Designing a minibinder against imidazolonepropionase

An exposed strand edge poses a double chemical problem: its backbone needs hydrogen-bond partners in the right register, while the oily and charged side chains around it each need suitable neighbors. Here that edge belongs to bacterial imidazolonepropionase, and a 75-residue minibinder lays its first strand along it.

Target sequence: MPTFLGAHAVPRDMSADEYVDLMTSEMLPRVAQQKLAEFCDVFCEPGYFDIVQSRKILSGAKKLGLKLRIHADQLSNSGGAKLAAELEATTADHLEQTDEHGIAAMKSAGVQPVLLPGSVYALGSSGYPHAREMIAAGLAVAIATDFNPGSSPTPSMPMILALACTQMKMSPAEAITASTLNAAYSLSRGDKIGSLEADKLANFAIFDCEDYRELAYWFGIPQTHSVYVKGERVV

Starting binder: SKSELFSKPRILIFDWENSDGEPFSVVAQKGEEFEIDLVFDQNGKEVDIESFSEEDLESLAEALEQMIEIAEANQ

Here is the predicted structure of the unmutated complex.
């Protein structure tokens, strides 16, 4: 899923507002016209792109037919989850600081939360997102690794499951479902005909353990035997 | 003789959709062979496998067999 990521940092030689104008007037129209991306994502955080700037970028992208994702409420409860709901974004990522109002807004608008516990761990923070409240609200919570080396430099799947269970109070079944089924759902949303069931290649993982609940233990012991994506071994 | 895949206790986890397009997370456990052990819905709630139709149970078994065949071919 190609995603426009230009809205994650401001170039040194520009103000944030100048860069927002450049993105909305020139970059996003070219990306949409040339079909270079399916999604537009913004890092919505004070000190990066504030709510006003983020709304301008994402509204512009939406008018151009791009689907929306938002990295929201990571370091502060700044209204990013509510913005995602306002614009009917496909997903909102991080959400460490999102409160009950943001959770309710996402549920009403059908925004799927994607939680990144590895990034919280990598930062040495104790501020994990409120997965219990999201699940109780009926959100299909996804958890994922963040492949950005600066925020989550490649924790293994068992470590992510252990963090989900110990730090976010998810059951082992909830954590596995969030890391597999719901994560795949987050990537395929908006494409009802895009179900690969009739023509799909197998996606599966094999683990060296006797019970699925062992995957949620975090003792640093490698448990992954192999991982297959579209019928091909990738681990 | 048994393949390396069957040489020790393992679980296999995969996503599967029933004939109605409903998605599930499936755990198969290796005893002597891989067998379907648990099925979870999107909320992480266990689903009674006996509630599935014969068509869906065949589809689920075929999915597991396909994945085992792929894994054995690549060991």
């Amino acid at each position: 899923m190609p995603t426009f990521l230009g809205a994650h940092a401001v170039p040194r030689d520009m103000s944030a507002d100048e860069y927002v104008d450049l993105m909305t007037s020139e970059m996003l129209p070219r990306v949409a016209q040339q079909k270079l991306a399916e999604f537009c994502d913004v890092f919505c955080e004070p000190g990066y792109f504030d709510i006003v700037q983020s709304r301008k970028i994402l509204s512009g992208a939406k008018k151009l037919g791009l689907k929306l994702r938002i990295h929201a409420d990571q370091l502060s409860n700044s209204g990013g989850a509510k913005l995602a709901a306002e614009l009917e974004a496909t997903t909102a990522d991080h959400l460490e600081q999102t409160d009950e109002h943001g959770i309710a807004a996402m549920k009403s608008a059908g925004v799927q939360p994607v939680l990144l516990p590895g990034s919280v761990y990598a930062l040495g923070s104790s501020g994990y997102p409120h997965a219990r409240e999201m699940i109780a609200a009926g959100l299909a919570v996804a958890i994922a690794t963040d492949f950005n080396p600066g925020s989550s430099p490649t924790p293994s799947m068992p470590m992510i499951l252990a963090l989900a269970c110990t730090q976010m109070k998810m059951s082992p079944a909830e954590a596995i479902t969030a890391s597999t089924l719901n994560a795949a759902y987050s990537l395929s949303r908006g494409d009802k005909i895009g179900s690969l069931e009739a023509d799909k290649l197998a996606n599966f993982a094999i683990f060296d353990c006797e019970d699925y609940r062992e995957l949620a233990y975090w003792f640093g012991i490698p448990q992954t035997h192999s991982v297959y994506v579209k019928g091909e071994r990738v681990v | 003789s048994k393949s390396e895949l069957f040489s020790k206790p393992r679980i296999l986890i995969f996503d599967w959709e029933n004939s109605d397009g409903e998605p599930f997370s499936v755990v198969a456990q290796k005893g002597e062979e891989f067998e379907i052990d648990l099925v979870f819905d999107q909320n992480g709630k266990e689903v009674d496998i006996e509630s599935f139709s014969e068509e869906d149970l065949e589809s689920l078994a075929e999915a597991l067999e396909q994945m085992i065949e792929i894994a054995e071919a690549n060991q």

All structures and outcomes here are model predictions, so experiments might show different effects on binding. Each variant is compared with the parent, the best design so far. Mutations are always in the binder; residues numbered above 100 always belong to the target.

1. What follows from K8->Q, D15->E and F24->A, when K8 rests against the target's D208, D15 lies on L181 and F24 only grazes L181? The variant comes out level in the prediction, so the parent stays. Q8 and E15 make only glancing contacts, while binder S25 gains a hydrogen bond to T180. The original side chains probably contribute little, or the new bond offsets their loss.

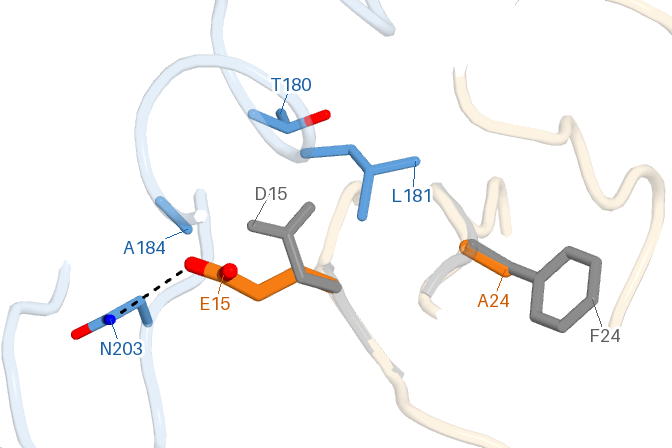
D15->E and F24->A near target T180, L181, A184 and N203, with old side chains gray, new ones orange and target residues blue. In every panel, a dashed line is a polar contact in that particular model; a bond that most other predictions lack is treated as absent in the text.

2. Binder P9 touches E210, I11 nestles among F207, C209, Y212 and L215, and F14 lies on F204. How do P9->K, I11->V and F14->D fare? The prediction is about even, and the parent is kept. K9 forms a salt bridge with E210, and D14 still touches F204. V11 loses side-chain contact with F207 and L215 but adds a backbone bond to C209, so gains and losses may cancel.

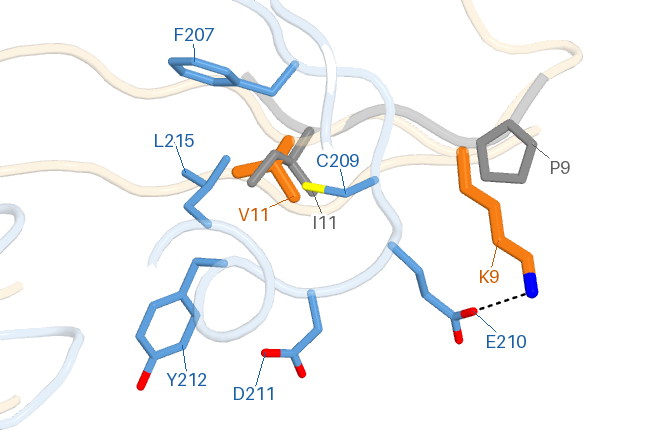
I11->V and P9->K beside target F207, C209, E210 and Y212.

3. What happens with L12->F, I13->A and F24->W, given that L12 covers F204 and I206, I13 contacts I176 and F207 while pairing with A205's backbone, and F24 skims L181? This variant falls far behind in the prediction and is dropped. No reliable complex emerges to inspect. Alanine may leave a hydrophobic gap at position 13, though the larger rings could also be responsible.

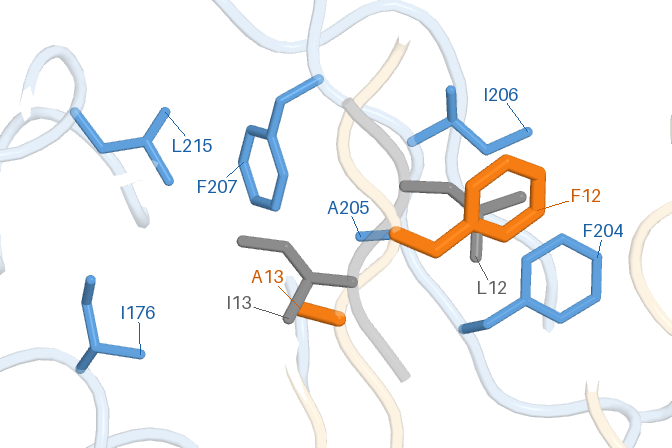
I13->A and L12->F with target I176, F204, I206 and F207.

4. Binder P9 meets E210, L38 leans on Y212, and helix residue M67 touches A202 and F204. Where do P9->S, L38->T and M67->Q leave the design? Behind in the prediction, so the parent stands. S9 adds a backbone bond to C209, but T38 hardly reaches Y212 and Q67 keeps only F204. Thinner hydrophobic cover on Y212 is a plausible cost, although no mutation is isolated.

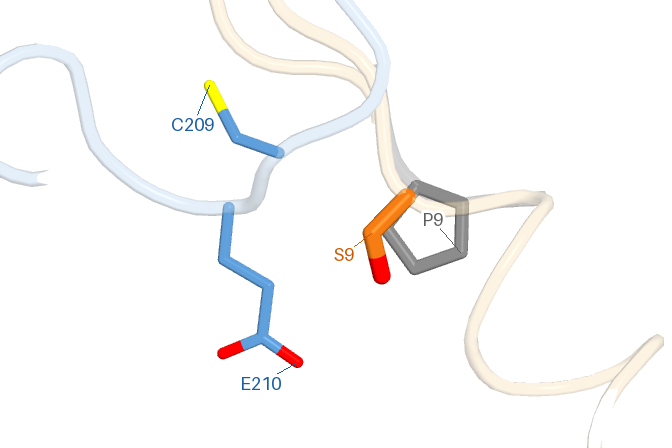
P9->S beside target C209 and E210.

5. What is the effect of I13->V, F40->R and A71->K, where I13 contacts I176 and F207, F40 spans A173 and Y212, and A71 faces F204 and Y228? The variant comes out far behind in the prediction and is discarded. Its placement on the target is too uncertain to assign contacts. Shortening one hydrophobic side chain and putting long cations against two largely nonpolar patches could each contribute.

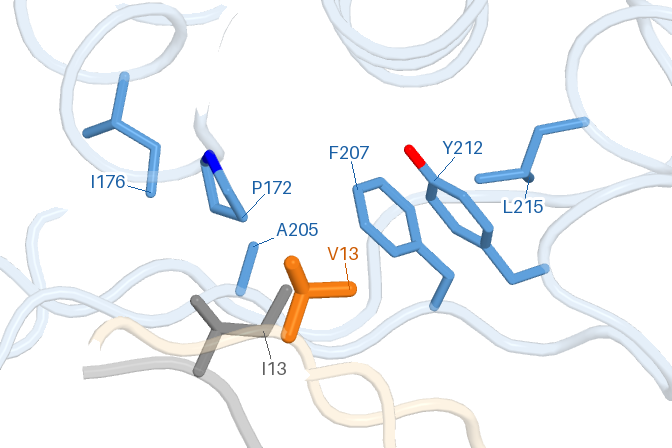
I13->V with target I176, A205 and F207.

6. Binder P9 sits by E210, I11 against F207, C209, Y212 and L215, and P23 on L181. How does the prediction treat P9->A, I11->L and P23->K? It puts them far behind the parent, which remains. With no trustworthy binding geometry, contacts cannot explain the result. Leucine branches farther from the backbone than isoleucine and might suit this strand position less well, but both proline replacements are also suspects.

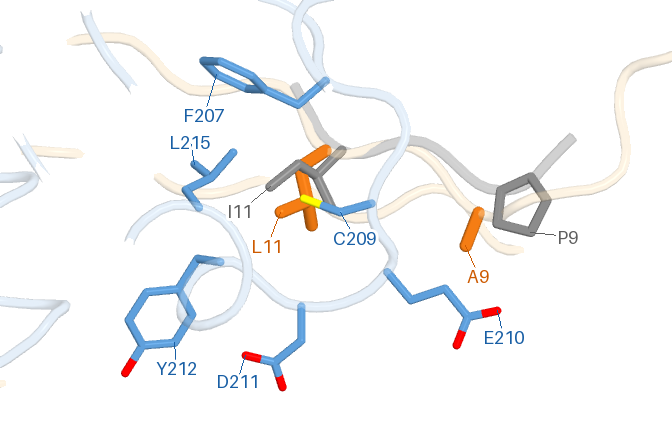
I11->L and P9->A near target F207, C209, E210 and Y212.

7. What comes of L12->M, I13->L and Q42->M, when L12 covers F204 and I206, I13 touches I176 and F207, and loop residue Q42 lies on L181 and hydrogen-bonds to N182? The variant comes out ahead in the prediction and becomes the parent. M12 preserves the old contacts, and L13 keeps F207 and its backbone bond to A205. M42 gives up the side-chain hydrogen bond but retains the backbone one, and settles against L181, N182 and Y185. This broader packing may account for the gain, though the credit is shared.

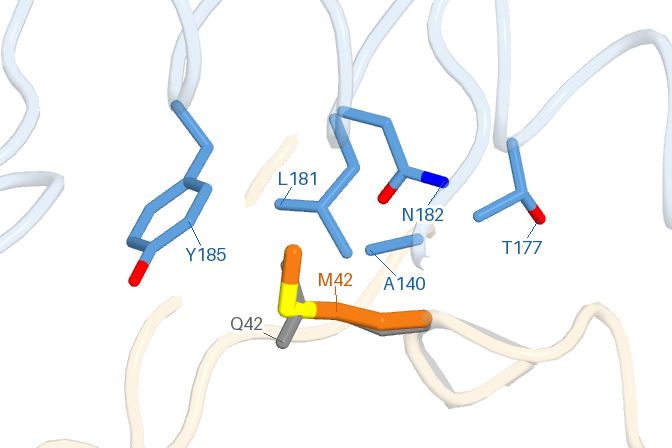
Q42->M among target L181, N182 and Y185.

8. Binder R10 forms a salt bridge with D208 and touches I206, F207 and H225; P23 rests on L181; Q29 bonds to E210's backbone. What do R10->H, P23->G and Q29->K do? They finish level in the prediction and are not retained. H10 hydrogen-bonds to D208 and F207's backbone, K29 preserves the E210 bond, and G23 largely loses L181. Hydrogen bonding can apparently stand in for the salt bridge.

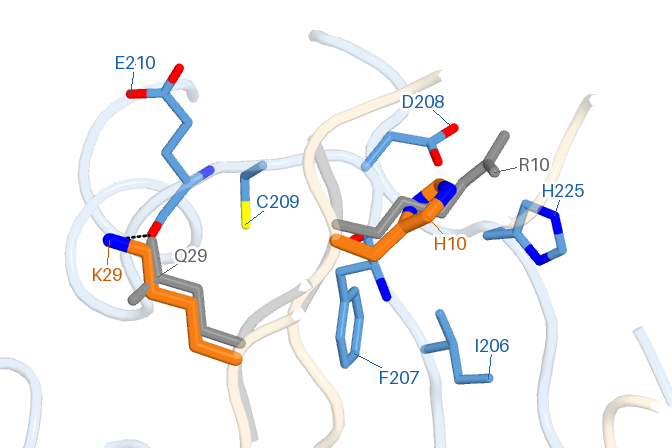
R10->H and Q29->K near target F207, D208, E210 and H225.

9. How do E17->Q, G44->F and A71->D compare, given that E17 brushes K192, I193 and S195, G44 brushes A173, E174 and T177, and A71 contacts F204 and Y228? The prediction is essentially a tie, leaving the parent in place. Q17 stays peripheral, F44 packs extensively around I135, V141 and T177, and D71 hydrogen-bonds to Y228. Meanwhile binder F40 loses Y212, which may offset the added contacts.

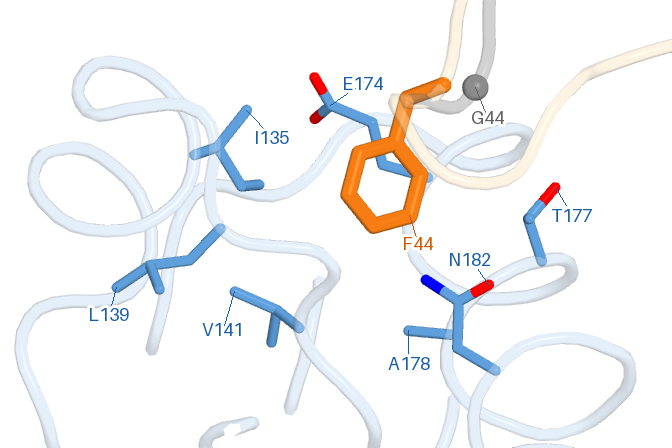
G44->F among target I135, V141, E174, T177 and A178.

10. Binder R10 pairs with D208, D15 touches L181, and Q29 bonds to E210's backbone. What results from R10->D, D15->N and Q29->E? The variant lands behind in the prediction and is set aside. N15 keeps L181, but D10 puts a negative charge near D208, E29 loses its hydrogen bond, and binder I11 loses packing against F207 and Y212. Repulsion from this acidic stretch probably unsettles the strand.

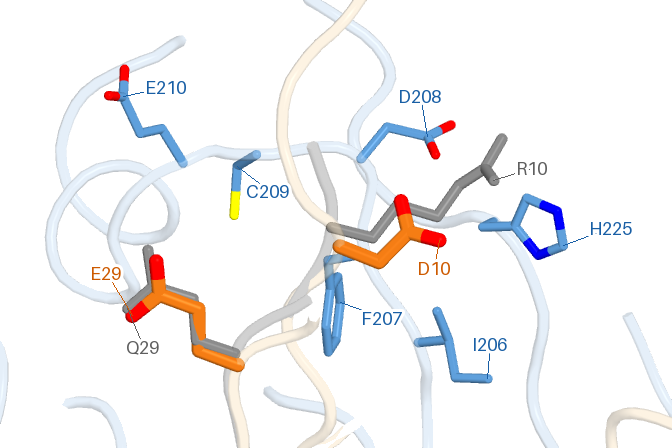
R10->D and Q29->E beside target I206, D208 and E210.

11. What about I11->A, L13->I and P23->E, where I11 contacts F207, C209 and Y212, L13 contacts F207, and P23 meets L181? Far behind is the predicted result, and the parent carries on. A11 keeps its backbone bond to F207 but loses its packing. I13 restores the starting residue and reaches I176, while E23 still touches L181. The missing bulk at position 11 is the likeliest cause.

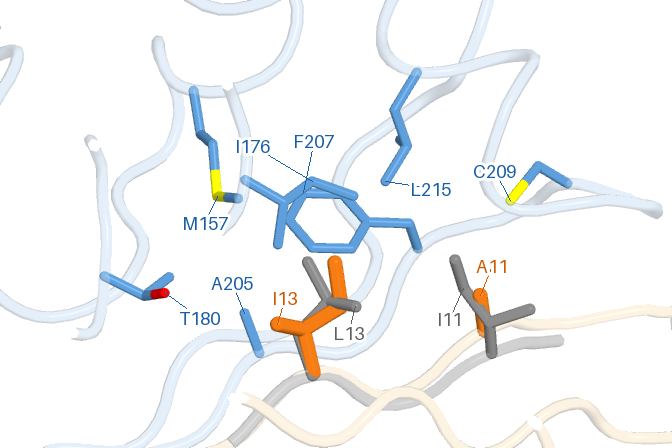
L13->I and I11->A with target I176, A205, F207 and C209.

12. Binder R10 bridges to D208, M12 covers F204 and I206, and F40 spans A173 and Y212. How do R10->H, M12->L and F40->L turn out? They come out behind in the prediction and are not adopted. H10 hydrogen-bonds to D208 and L12 keeps both neighbors, but L40 no longer reaches Y212. Since H10 was tolerated in variant 8, suspicion falls on the lost aromatic ring or the return to leucine at 12.

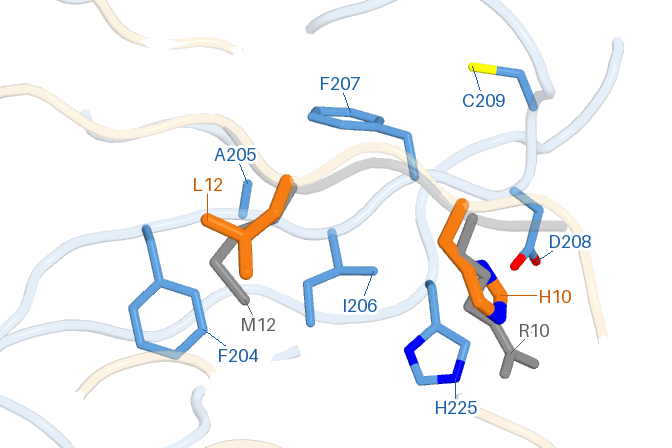
R10->H and M12->L along target F204, I206, D208 and H225.

13. What follows from N43->Q, S59->N and M67->N, when N43 just grazes E174, S59 has no lasting target contact, and M67 touches A202 and F204? This variant comes out far ahead in the prediction and takes over as parent. Q43 lies against I135 and G138 and hydrogen-bonds to the backbones of G138 and L139. N59 remains away from the target, and N67 keeps only F204. Glutamine's extra methylene probably brings its amide within reach of that loop, although it is not tested alone.

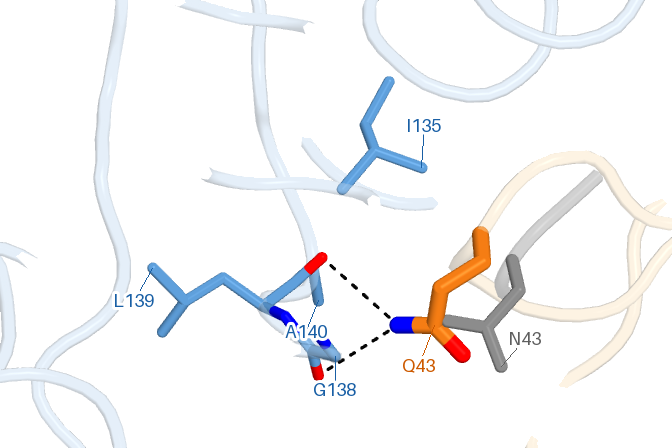
N43->Q beside target I135, G138 and L139.

14. Binder L13 now contacts I176 and F207, D15 lies on L181, and D41 skims T177. Where do L13->K, D15->E and D41->N end up? The prediction places them far behind, so the parent is unchanged. K13 hydrogen-bonds to T180 but loses F207, E15 bonds to L181's backbone, and N41 stays marginal; binder Q43 also loses I135. As E15 was tolerated in variant 1, a charge in the hydrophobic site at position 13 is the more likely liability.

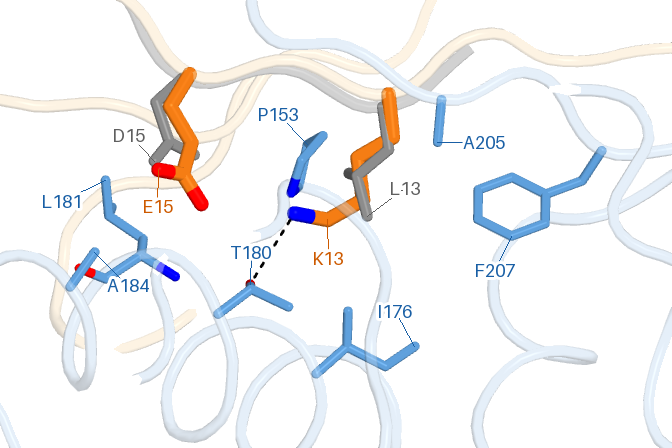
L13->K and D15->E near target I176, T180, L181 and F207.

15. What happens with D15->S, Q43->E and A71->Q, given that D15 touches L181, Q43 bonds to G138 and L139, and A71 faces F204 and Y228? The variant trails far behind in the prediction, and the parent is kept. S15 makes little contact and Q71 adds I206, while E43 loses the loop and merely grazes E174. Glutamate has glutamine's length but, when charged, cannot donate hydrogen bonds to backbone carbonyls, which probably explains much of the loss.

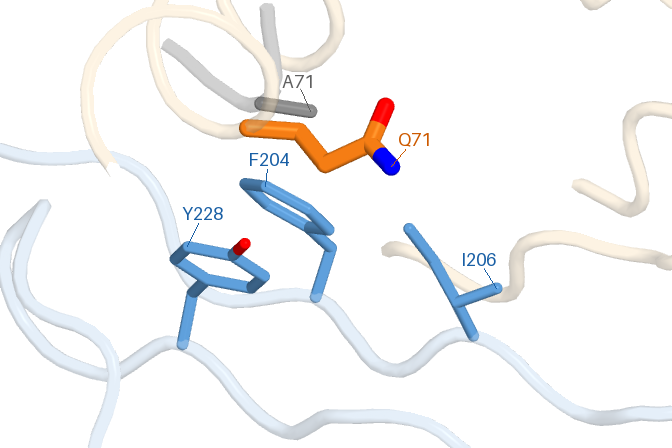
A71->Q beside target F204, I206 and Y228.

The best design is variant 13, which carries L12->M, I13->L, Q42->M, N43->Q, S59->N and M67->N. It comes out far ahead of the start in the prediction, with a confidently modelled interface.

Final binder: SKSELFSKPRIMLFDWENSDGEPFSVVAQKGEEFEIDLVFDMQGKEVDIESFSEEDLENLAEALEQNIEIAEANQ

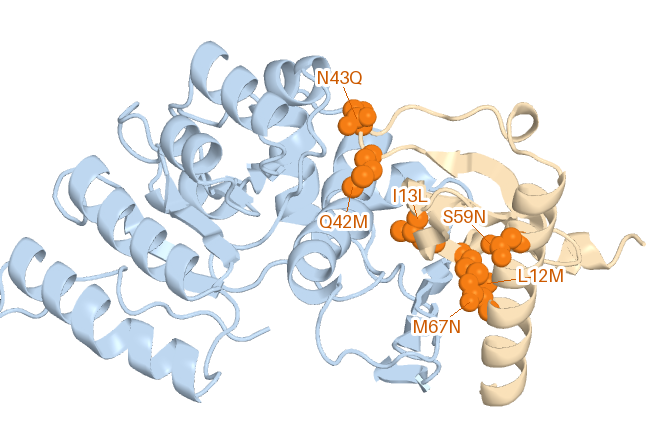
The whole final complex, with the target pale blue, the binder pale orange and side chains that differ from the start as orange spheres.

For this target, the predictions favor a binder strand paired with the backbone of A205, F207 and C209, carrying isoleucine or valine at 11 and leucine or isoleucine at 13. Around it they favor a hydrogen-bond donor such as arginine or histidine at 10 for D208, methionine or leucine at 12 over F204 and I206, and bulky hydrophobic residues at 38 and 40 against Y212. In the binder's loop, they favor methionine at 42 against N182 and Y185, and glutamine at 43 reaching G138 and L139. The helix covers F204 and Y228 and accepts some polar replacements.

Because mutations come in groups, these preferences are inferences. On that basis, the predictions argue against alanine at 11 or 13, leucine at 11, a charge at 13, acidic residues facing D208 and E210, and glutamate at 43.